# Recognizing a charged surface on 7,8-dihydroneopterin aldolase

A surface that mixes acids, bases and exposed nonpolar groups poses a problem for an antibody: covering the nonpolar patches also strips water from neighboring charges, which then need new partners. The site considered here spans helix, strand and loop on 7,8-dihydroneopterin aldolase, a folate biosynthesis enzyme, from Alphaproteobacteria. All structures and outcomes below come from computation rather than measurement.

Target sequence: MKTEIIIRNLRIHGYHGLKEAEKALGQIFEVDITCDMHTDVPPRDVMEDTVCYGEICDLVVSVSENEVFNLIETLAERIASAIFASFPPIQKVRVEIRKPRAPIRHIVNHVGIAIERDRHG

Starting antibody Fv: VH: QVQLQQSGPRLVRPSQTLSLTCAISGDSVDKDRTVWSWIRQSPSRGLEWLGRTLYTGGWRNDYAVSVKSRITVNPDTSRNQFTLQLNSVTPEDTALYYCARLALQPDGRLSYYWGQGTLVTVSS VL: QSALTQPASVSGSPGQSITISCTGTSSDVGYLDSASWYQQHPDKAPKVLLYDVSERASGVSSRFSGSKSGNTASLTISGLQAEDQADYHCSSYARNGDYVFGGGTKLTVL

Structure prediction before any mutation:
């Protein structure tokens, strides 16, 4: 059975960014995560047979709080790596990170990046 | 213009809690894109950042690893101030303590402002 | 002991240029482009001169400039003047989110 775990618009505070204002003042980042996993058949109704999306959210917050990154691409890569290390059933991860208050001169709702990684590369 | 007025005791006994207050005028402690910090200065260790508080949809605090187990920074919107509490002090906590404001200006530049400093001696 | 290393003192004559170094590690100065410099006169609070390695704070003379190479940030003061005699502190954000300072440099203008 193929299962997709979906987290949309996890809001996290962080000091990521190249500018002093970002490093000093921080900002809210919006994070989407999609994880693909396979489970044995037949599935049981127990947490041991799946991955808790609450634990994934906690891990994302921990990655953002434990280190400051210049680029949100690096944050996204670190999140994907942490998910693979902590949740063996996950085979593919997509991470999207948005800056809704990015300090640019253009009028946009946000800017951001997305990465997609397979466990094997 | 923003003014920071510091107050608190000059002498604290070892093992007690050091408490300092930074009163703000000309700005609000919960102002957007503004960070309130405590920094101390001693002859032996120079300047040391201790921690910060800011309001962005809620209060957020960050503390230096060296003092994280003993420090609390408390904002107070009703009095428009923020406080430092440092528990279990030793003589090595003797220093000149500063509060400071860092804010993003409309032109995208940063504005820095430091209080006058409060000398705290930790001694029997 | 301070997290970043600065020379304890430097000296120069009026009109000369001097450079003050600030050496950290790949976890602070070498990690983020976030080095800052503060000037402190006796009995005064520090005043920011530069942030983001080379950005001058408002009202700071163009005689003050900054650079970074690897784990070392540098403050250069050109055209030394008597009022430049002060203590100078560097700082940087660190990988773990800390904000760290150097030990300070006393500049004497002879």
């Amino acid at each position: 059975m193929k299962t997709e775990i979906i987290i949309r618009n996890l809001r996290i505070h962080g000091y990521h960014g190249l500018k002093e204002a970002e490093k000093a003042l921080g900002q809210i980042f919006e994070v989407d995560i999609t994880c693909d996993m396979h489970t044995d058949v037949p599935p049981r109704d127990v947490m041991e047979d799946t991955v808790c999306y609450g634990e994934i959210c906690d891990l994302v917050v921990s990655v953002s709080e434990n280190e400051v990154f210049n680029l949100i691409e690096t944050l996204a890569e670190r999140i994907a790596s942490a998910i693979f290390a902590s949740f063996p059933p996950i085979q593919k991860v997509r991470v999207e990170i948005r800056k809704p208050r990015a300090p640019i001169r253009h009028i946009v709702n946000h800017v951001g990046i997305a990465i997609e990684r397979d466990r094997h590369g | 213009q923003v003014q920071l007025q510091q107050s608190g005791p000059r002498l604290v006994r070892p093992s007690q809690t050091l408490s300092l207050t930074c009163a703000i005028s000309g700005d609000s402690v919960d102002k957007d894109r503004t960070v309130w910090s405590w920094i101390r200065q001693s002859p032996s260790r120079g300047l040391e950042w201790l921690g910060r508080t800011l309001y962005t949809g809620g209060w957020r605090n960050d503390y230096a690893v060296s003092v994280k187990s003993r420090i609390t920074v408390n904002p107070d919107t009703s009095r428009n101030q923020f406080t430092l509490q440092l528990n279990s002090v030793t003589p090595e906590d003797t220093a000149l303590y500063y509060c400071a404001r860092l804010a993003l200006q409309p032109d995208g530049r940063l504005s820095y402002y430091w209080g006058q400093g409060t000398l705290v001696t930790v001694s029997s | 002991q301070s997290a970043l290393t600065q020379p304890a003192s430097v000296s120069g004559s009026p009109g000369q240029s001097i450079t003050i170094s600030c050496t950290g590690t790949s976890s602070d100065v070498g990690y983020l482009d976030s080095a800052s410099w503060y000037q402190q006169h006796p009995d005064k609070a520090p005043k920011v001169l530069l942030y983001d390695v080379s950005e001058r704070a408002s009202g700071v003379s163009s005689r003050f400039s900054g650079s970074k190479s690897g784990n070392t940030a540098s403050l250069t003061i050109s055209g030394l003047q008597a009022e430049d005699q002060a203590d100078y502190h560097c700082s940087s954000y660190a990988r773990n989110g800390d904000y760290v300072f150097g030990g300070g440099t006393k500049l004497t203008v002879l």

Numbering is sequential along each chain. Each step makes one or two swaps in the parent, the best design up to that point.

## Step 1: Heavy-chain Arg52Tyr and light-chain Tyr93Glu

Heavy-chain Arg52Tyr with light-chain Tyr93Glu sharply reduces predicted binding. In the parent, the arginine hydrogen-bonds to and rests against target Tyr15, while the tyrosine covers target Glu20, Lys23 and Ala24. The variant cannot be placed reliably. Repulsion between the new glutamate and target Glu20 is plausible, but either swap could be responsible.

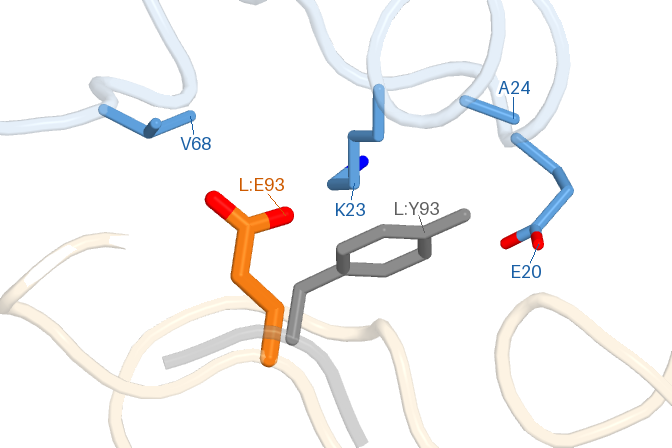
Light-chain Tyr93Glu is laid onto the parent's pose, with the old side chain gray, the new one orange, and target Glu20, Lys23, Ala24 and Val68 blue. Only one of the repeated predictions is pictured each time, with dashes for its possible hydrogen bonds; a bond that most other predictions lack is treated as absent in the text.

## Step 2: Heavy-chain Asp32Asn

Heavy-chain Asp32Asn scores far below the parent. This CDR-H1 aspartate forms a salt bridge with target Arg101, and its replacement leaves no dependable pose. Since asparagine keeps nearly the same shape, the charge probably matters.

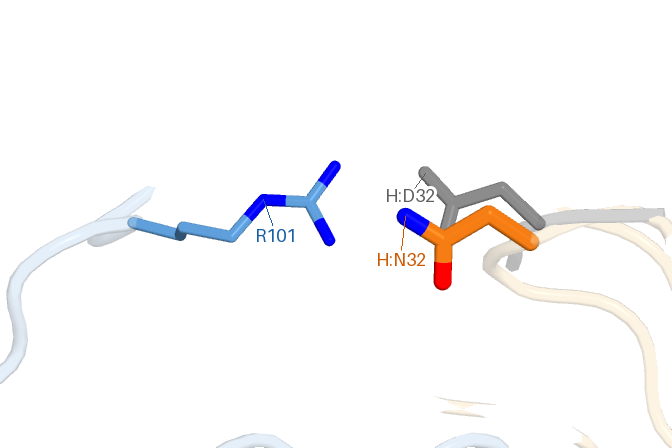
Heavy-chain Asp32Asn is overlaid on the parent's pose beside target Arg101.

## Step 3: Heavy-chain Arg52Pro and light-chain Asp33Asn

Together, heavy-chain Arg52Pro and light-chain Asp33Asn are predicted to destabilize the complex severely. The aspartate only grazes target Lys23, whereas the arginine engages target Tyr15. Proline cannot supply that hydrogen bond and may distort CDR-H2, although the variant's uncertain placement leaves the cause open.

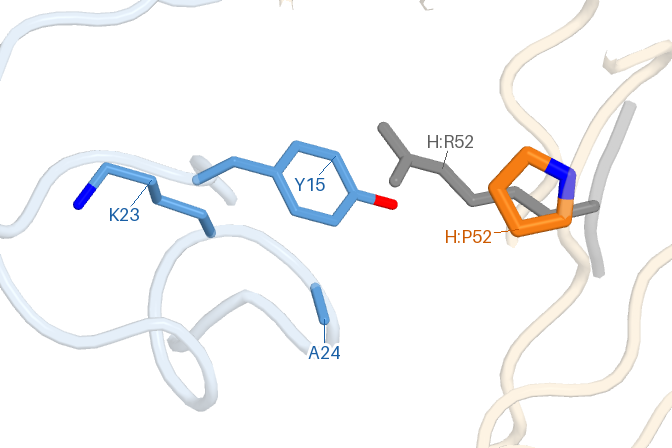
Heavy-chain Arg52Pro is superimposed on the parent's pose near target Tyr15, Lys23 and Ala24.

## Step 4: Light-chain Tyr93His

Light-chain Tyr93His greatly improves predicted binding and becomes the parent. Tyrosine at this CDR-L3 position simply lies against target Glu20, Lys23 and Ala24. Histidine keeps the latter two contacts and hydrogen-bonds to Glu20, suggesting that its smaller ring puts a donor where the carboxylate can use it.

Elsewhere, heavy-chain Thr56 reaches target Ile28 and light-chain Asp52 meets target Lys19. The gain comes even though heavy-chain Tyr112 gives up its own hydrogen bond to target Glu20, and heavy-chain Leu102 and Leu104 lose contacts with the helix.

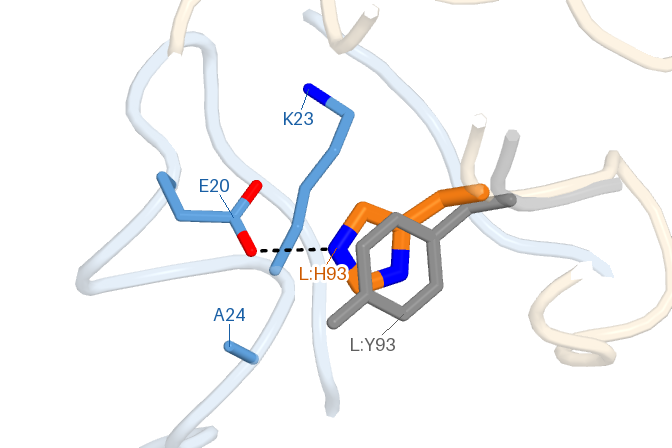
Light-chain Tyr93His is shown with target Glu20, Lys23 and Ala24.

## Step 5: Heavy-chain Thr56Pro

With heavy-chain Thr56Pro, predicted binding falls steeply. Threonine in CDR-H2 spans the target strand residues His13 and Ile28, but proline retains only His13. The lost contact, proline's constraint on the backbone, or both may explain the penalty.

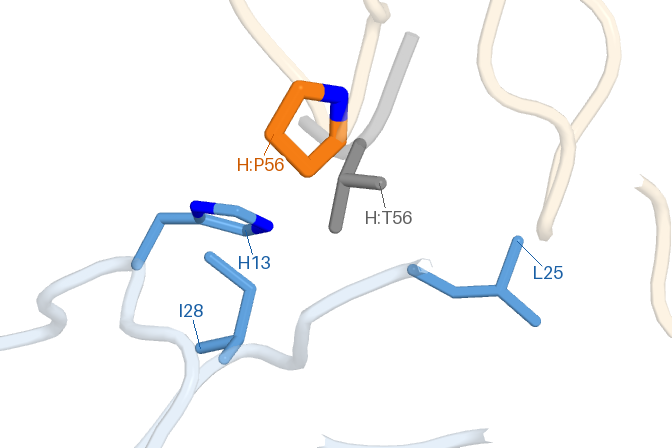
Heavy-chain Thr56Pro appears beside target His13, Leu25 and Ile28.

## Step 6: Light-chain Leu32Gly and His93Tyr

The light-chain pair Leu32Gly and His93Tyr scores below the parent. Glycine removes a CDR-L1 side chain that lies against target Lys23 and Val68, leaving only glancing contacts. Restoring tyrosine forfeits the hydrogen bond to target Glu20, a cost consistent with step 4, though glycine's share is unknown.

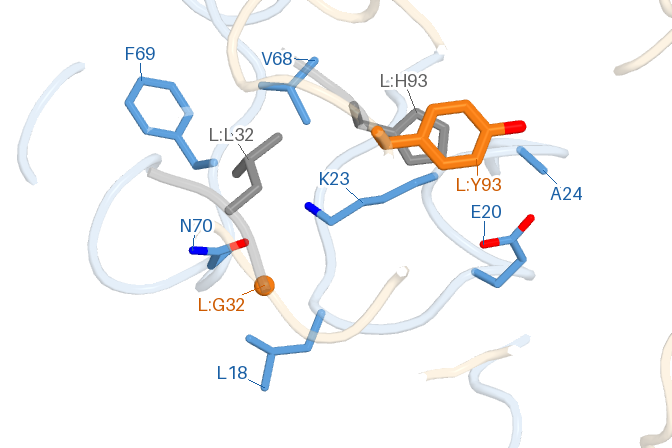
Light-chain Leu32Gly and His93Tyr are drawn amid target residues including Glu20, Lys23, Ala24 and Val68.

## Step 7: Heavy-chain Arg52Tyr and light-chain Arg95Asn

Combining heavy-chain Arg52Tyr with light-chain Arg95Asn is predicted to diminish binding greatly. In the parent, light-chain Arg95 forms a salt bridge with target Glu67 and a backbone hydrogen bond with target Val68. No reliable pose emerges, perhaps because the pair removes that charge while also disturbing the hold on target Tyr15.

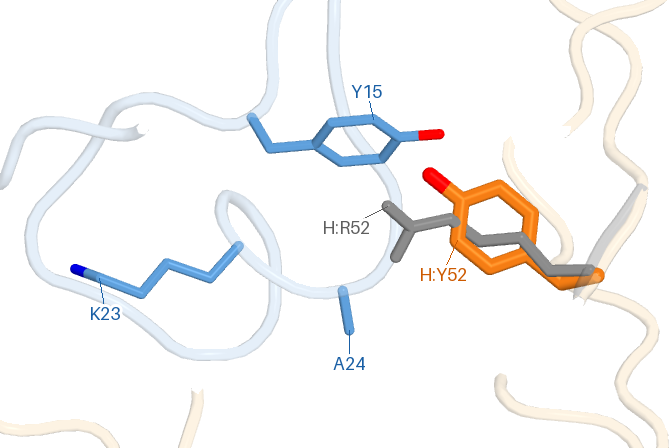
Heavy-chain Arg52Tyr is laid onto the parent's pose with target Tyr15, Lys23 and Ala24.

## Step 8: Heavy-chain Leu102Ile

Heavy-chain Leu102Ile leaves predicted binding essentially unchanged, and the parent keeps leucine. Both isomers touch target Leu25 from CDR-H3, so this nonpolar contact seems to tolerate a shift in branching.

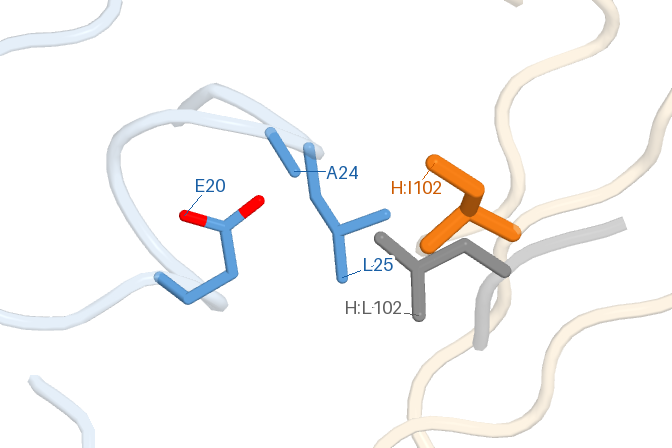
Heavy-chain Leu102Ile is shown near target Glu20, Ala24 and Leu25.

## Step 9: Heavy-chain Arg60Tyr and light-chain Leu32Trp

A variant carrying heavy-chain Arg60Tyr and light-chain Leu32Trp scores far below the parent. Tyrosine preserves the contact with target His13, and tryptophan extends leucine's footprint to target Phe69 and Asn70. However, heavy-chain Thr56 loses target His13 and Ile28, and light-chain His93 loses target Ala24. The rings may make room for themselves at the expense of fit elsewhere.

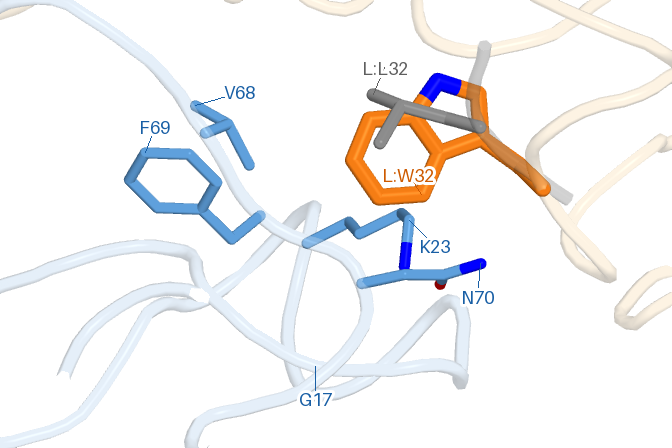
Light-chain Leu32Trp appears with target Gly17, Lys23, Val68, Phe69 and Asn70.

## Step 10: Heavy-chain Thr34Leu and Leu102Val

Predicted binding is reduced by heavy-chain Thr34Leu plus Leu102Val. The threonine brushes target Leu25, whereas its replacement finds no lasting contact. Valine still reaches Leu25. Heavy-chain Thr56 slips from target Ile28, but other contacts form, so the interface offers no clear explanation.

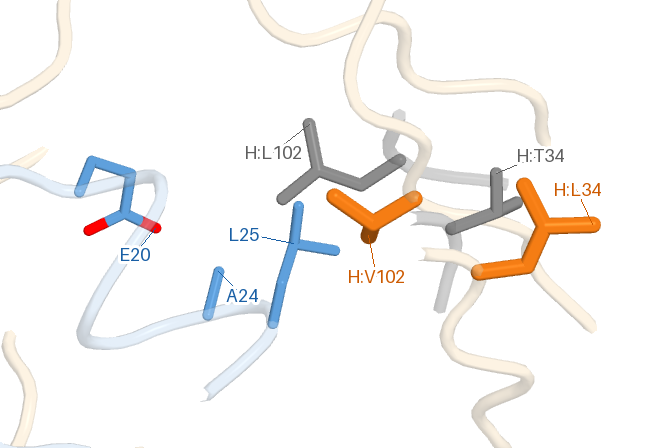
Heavy-chain Thr34Leu and Leu102Val are drawn with target Glu20, Ala24 and Leu25.

## Step 11: Heavy-chain Gly57Glu and Arg60His

Heavy-chain Gly57Glu and Arg60His are predicted to stabilize the complex, and both pass into the parent. Where glycine has no steady partner, glutamate forms a salt bridge with target Arg11 and lies against target Ile28. Histidine keeps arginine's contact with target His13, which heavy-chain Leu54 now also touches. The salt bridge is an attractive explanation, but both swaps make CDR-H2 less positive near a target arginine, and neither is tested alone.

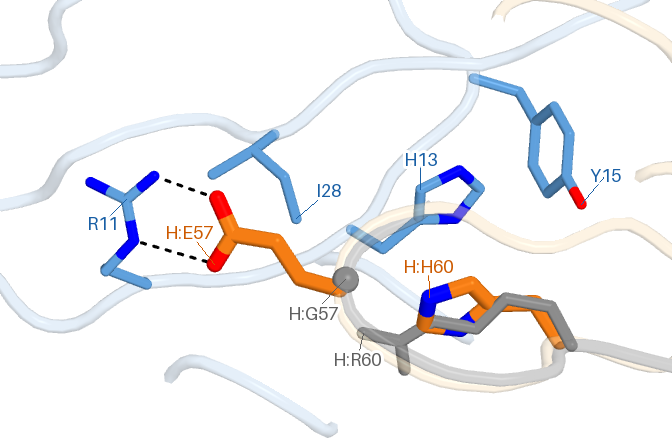
Heavy-chain Gly57Glu and Arg60His are shown with target Arg11, His13, Tyr15 and Ile28.

## Step 12: Heavy-chain Lys31Ala and light-chain Asp33Glu

Pairing heavy-chain Lys31Ala with light-chain Asp33Glu is predicted to boost binding, and both are carried forward. Aspartate only skims target Leu18. Glutamate, one methylene longer, settles against it and hydrogen-bonds to target Asn70, while light-chain Tyr31 loses its backbone bond to that residue. The added reach probably helps. Neither lysine nor alanine holds a target contact, though an indirect contribution remains possible.

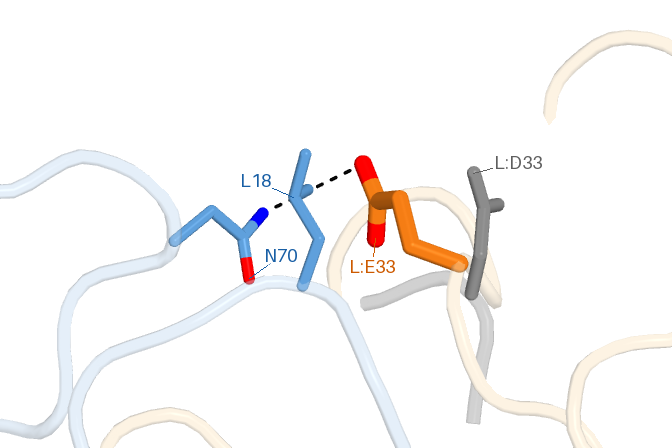
Light-chain Asp33Glu appears beside target Leu18 and Asn70.

## Step 13: Heavy-chain Val35Trp

Heavy-chain Val35Trp reduces predicted binding. Both side chains meet target Leu25 from CDR-H1, so the much larger indole acquires no new partner. Nearby contacts rearrange, and heavy-chain Leu54 leaves target His13, suggesting that valine fits this space more comfortably.

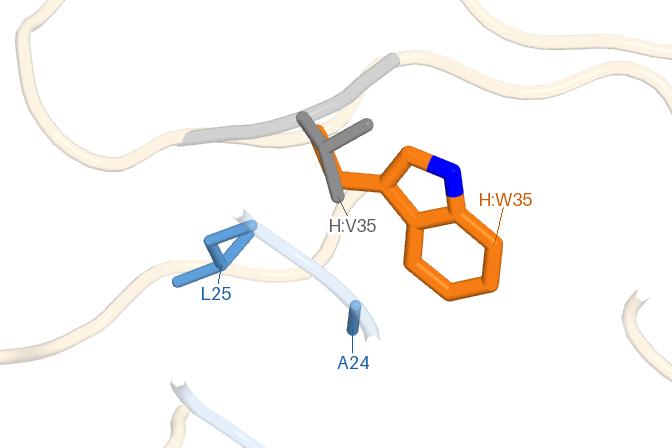
Heavy-chain Val35Trp is drawn with target Ala24 and Leu25.

## Step 14: Heavy-chain Arg33Tyr and light-chain Asp52Gly

With heavy-chain Arg33Tyr and light-chain Asp52Gly, the design scores below the parent. Tyrosine stays against target Arg101 and removes a close approach of like charges. Glycine in CDR-L2, however, gives up aspartate's packing against target Lys19 and Glu20 and its hydrogen bond to the Glu20 backbone. That loss may outweigh any electrostatic relief.

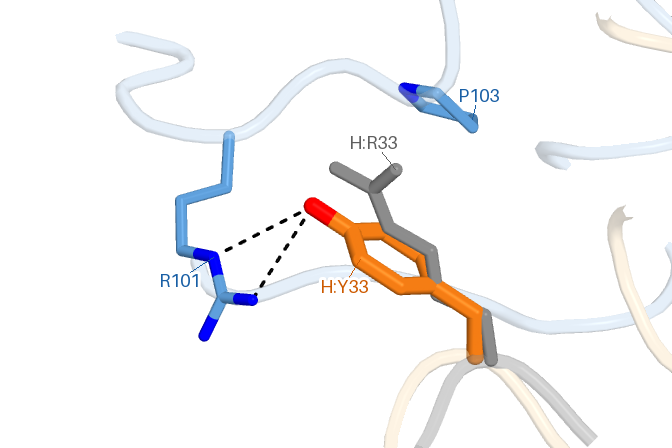
Heavy-chain Arg33Tyr is shown next to target Arg101 and Pro103.

## Step 15: Heavy-chain Glu57Gln and Tyr112Lys

The heavy-chain swaps Glu57Gln and Tyr112Lys are predicted to destabilize the complex strongly. Glutamine retains target Ile28 but loses the salt bridge to target Arg11. Lysine makes a new bridge to target Glu20, which the tyrosine scarcely reaches. Salt bridges appear not to be interchangeable: Glu20 already has a partner in light-chain His93, and lysine may not repay the cost of shedding water there.

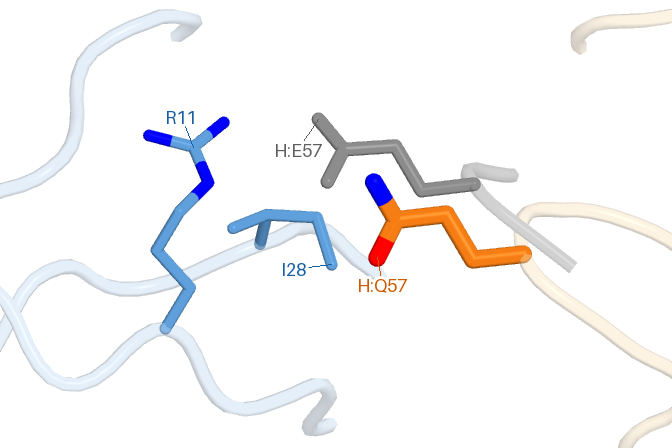
Heavy-chain Glu57Gln appears with target Arg11 and Ile28.

## Step 16: Heavy-chain Asp32Trp and light-chain Ser34Lys

Predicted binding drops with heavy-chain Asp32Trp and light-chain Ser34Lys. Tryptophan replaces the salt bridge to target Arg101 with packing, and heavy-chain Arg33 loses touch with that residue. Lysine contacts target Leu18 in place of serine's partner, target Glu20. The result fits the preference for an acid in step 2, although lysine may share the cost.

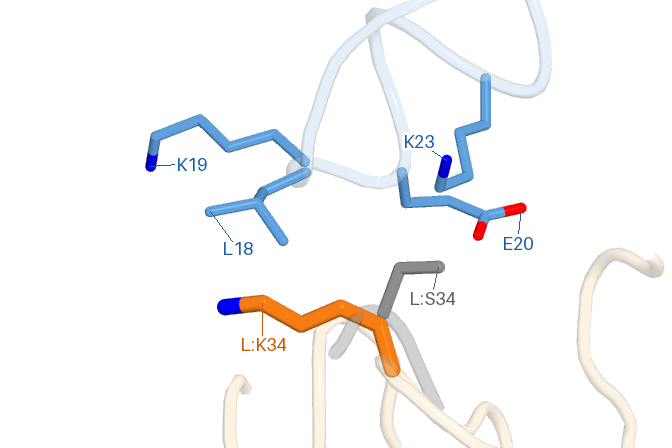
Light-chain Ser34Lys is drawn among target Leu18, Lys19, Glu20 and Lys23.

## Step 17: Heavy-chain Arg52Ile and His60Val

Heavy-chain Arg52Ile together with His60Val is predicted to diminish binding. Isoleucine still touches target Tyr15 but cannot hydrogen-bond to it, and valine remains against target His13. Heavy-chain Leu54 loses target Tyr15 and Leu25, and heavy-chain Thr56 loses target Ile28, suggesting that CDR-H2 sits less snugly.

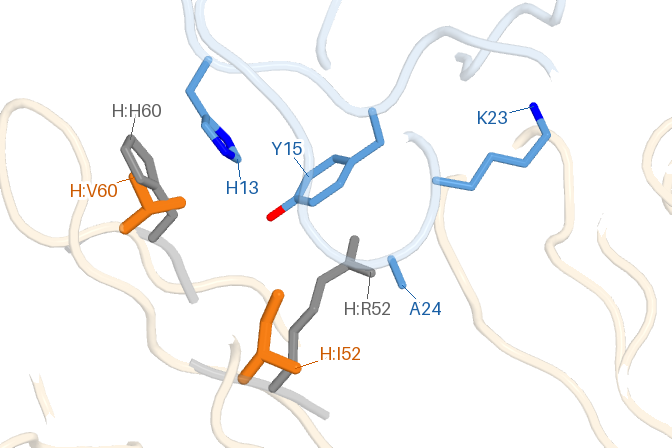
Heavy-chain Arg52Ile and His60Val are shown with target His13, Tyr15, Lys23 and Ala24.

## The resulting design

The best design overall comes from step 12 and scores far above the start. It carries heavy-chain Lys31Ala, Gly57Glu and Arg60His, with light-chain Asp33Glu and Tyr93His.

Final sequence: VH: QVQLQQSGPRLVRPSQTLSLTCAISGDSVDADRTVWSWIRQSPSRGLEWLGRTLYTEGWHNDYAVSVKSRITVNPDTSRNQFTLQLNSVTPEDTALYYCARLALQPDGRLSYYWGQGTLVTVSS VL: QSALTQPASVSGSPGQSITISCTGTSSDVGYLESASWYQQHPDKAPKVLLYDVSERASGVSSRFSGSKSGNTASLTISGLQAEDQADYHCSSHARNGDYVFGGGTKLTVL

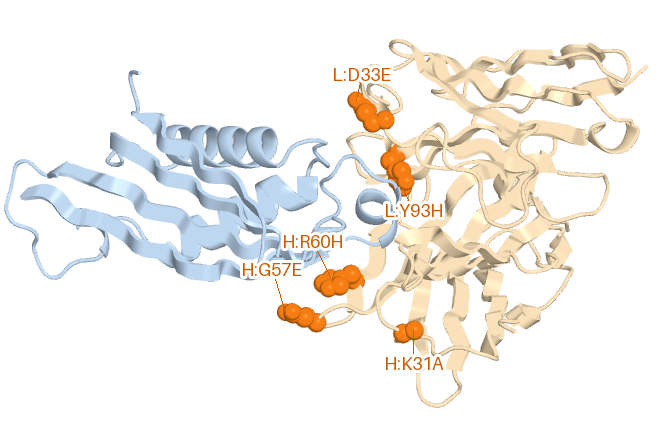
The whole final complex is shown with the target pale blue, the binder pale orange, and side chains that differ from the start as orange spheres.

## What this target wants from a binder

The predictions favor well-placed partners for the target's charges. Single swaps give the clearest evidence, supporting light-chain His93 as a hydrogen-bond partner for target Glu20 and heavy-chain Asp32 as an acid opposite target Arg101. Paired swaps add support for heavy-chain Glu57 opposite target Arg11 and light-chain Arg95 opposite target Glu67.

The preferred model also uses side chains that both pack and hydrogen-bond: heavy-chain Arg52 and Asp62 at target Tyr15, light-chain Glu33 at target Leu18 and Asn70, and light-chain Asp52 at target Lys19 and Glu20. Modestly sized residues complete the fit, with heavy-chain Val35, Leu54, Thr56 and His60 together covering target His13, Leu25 and Ile28.

The predictions disfavor proline at heavy-chain position 56 and tryptophan at heavy-chain position 35. Less certainly, they disfavor other added bulky rings, glycine in place of contacting side chains, and trading an established salt bridge for a new one. A new contact is expected to help most when the surrounding fit is preserved.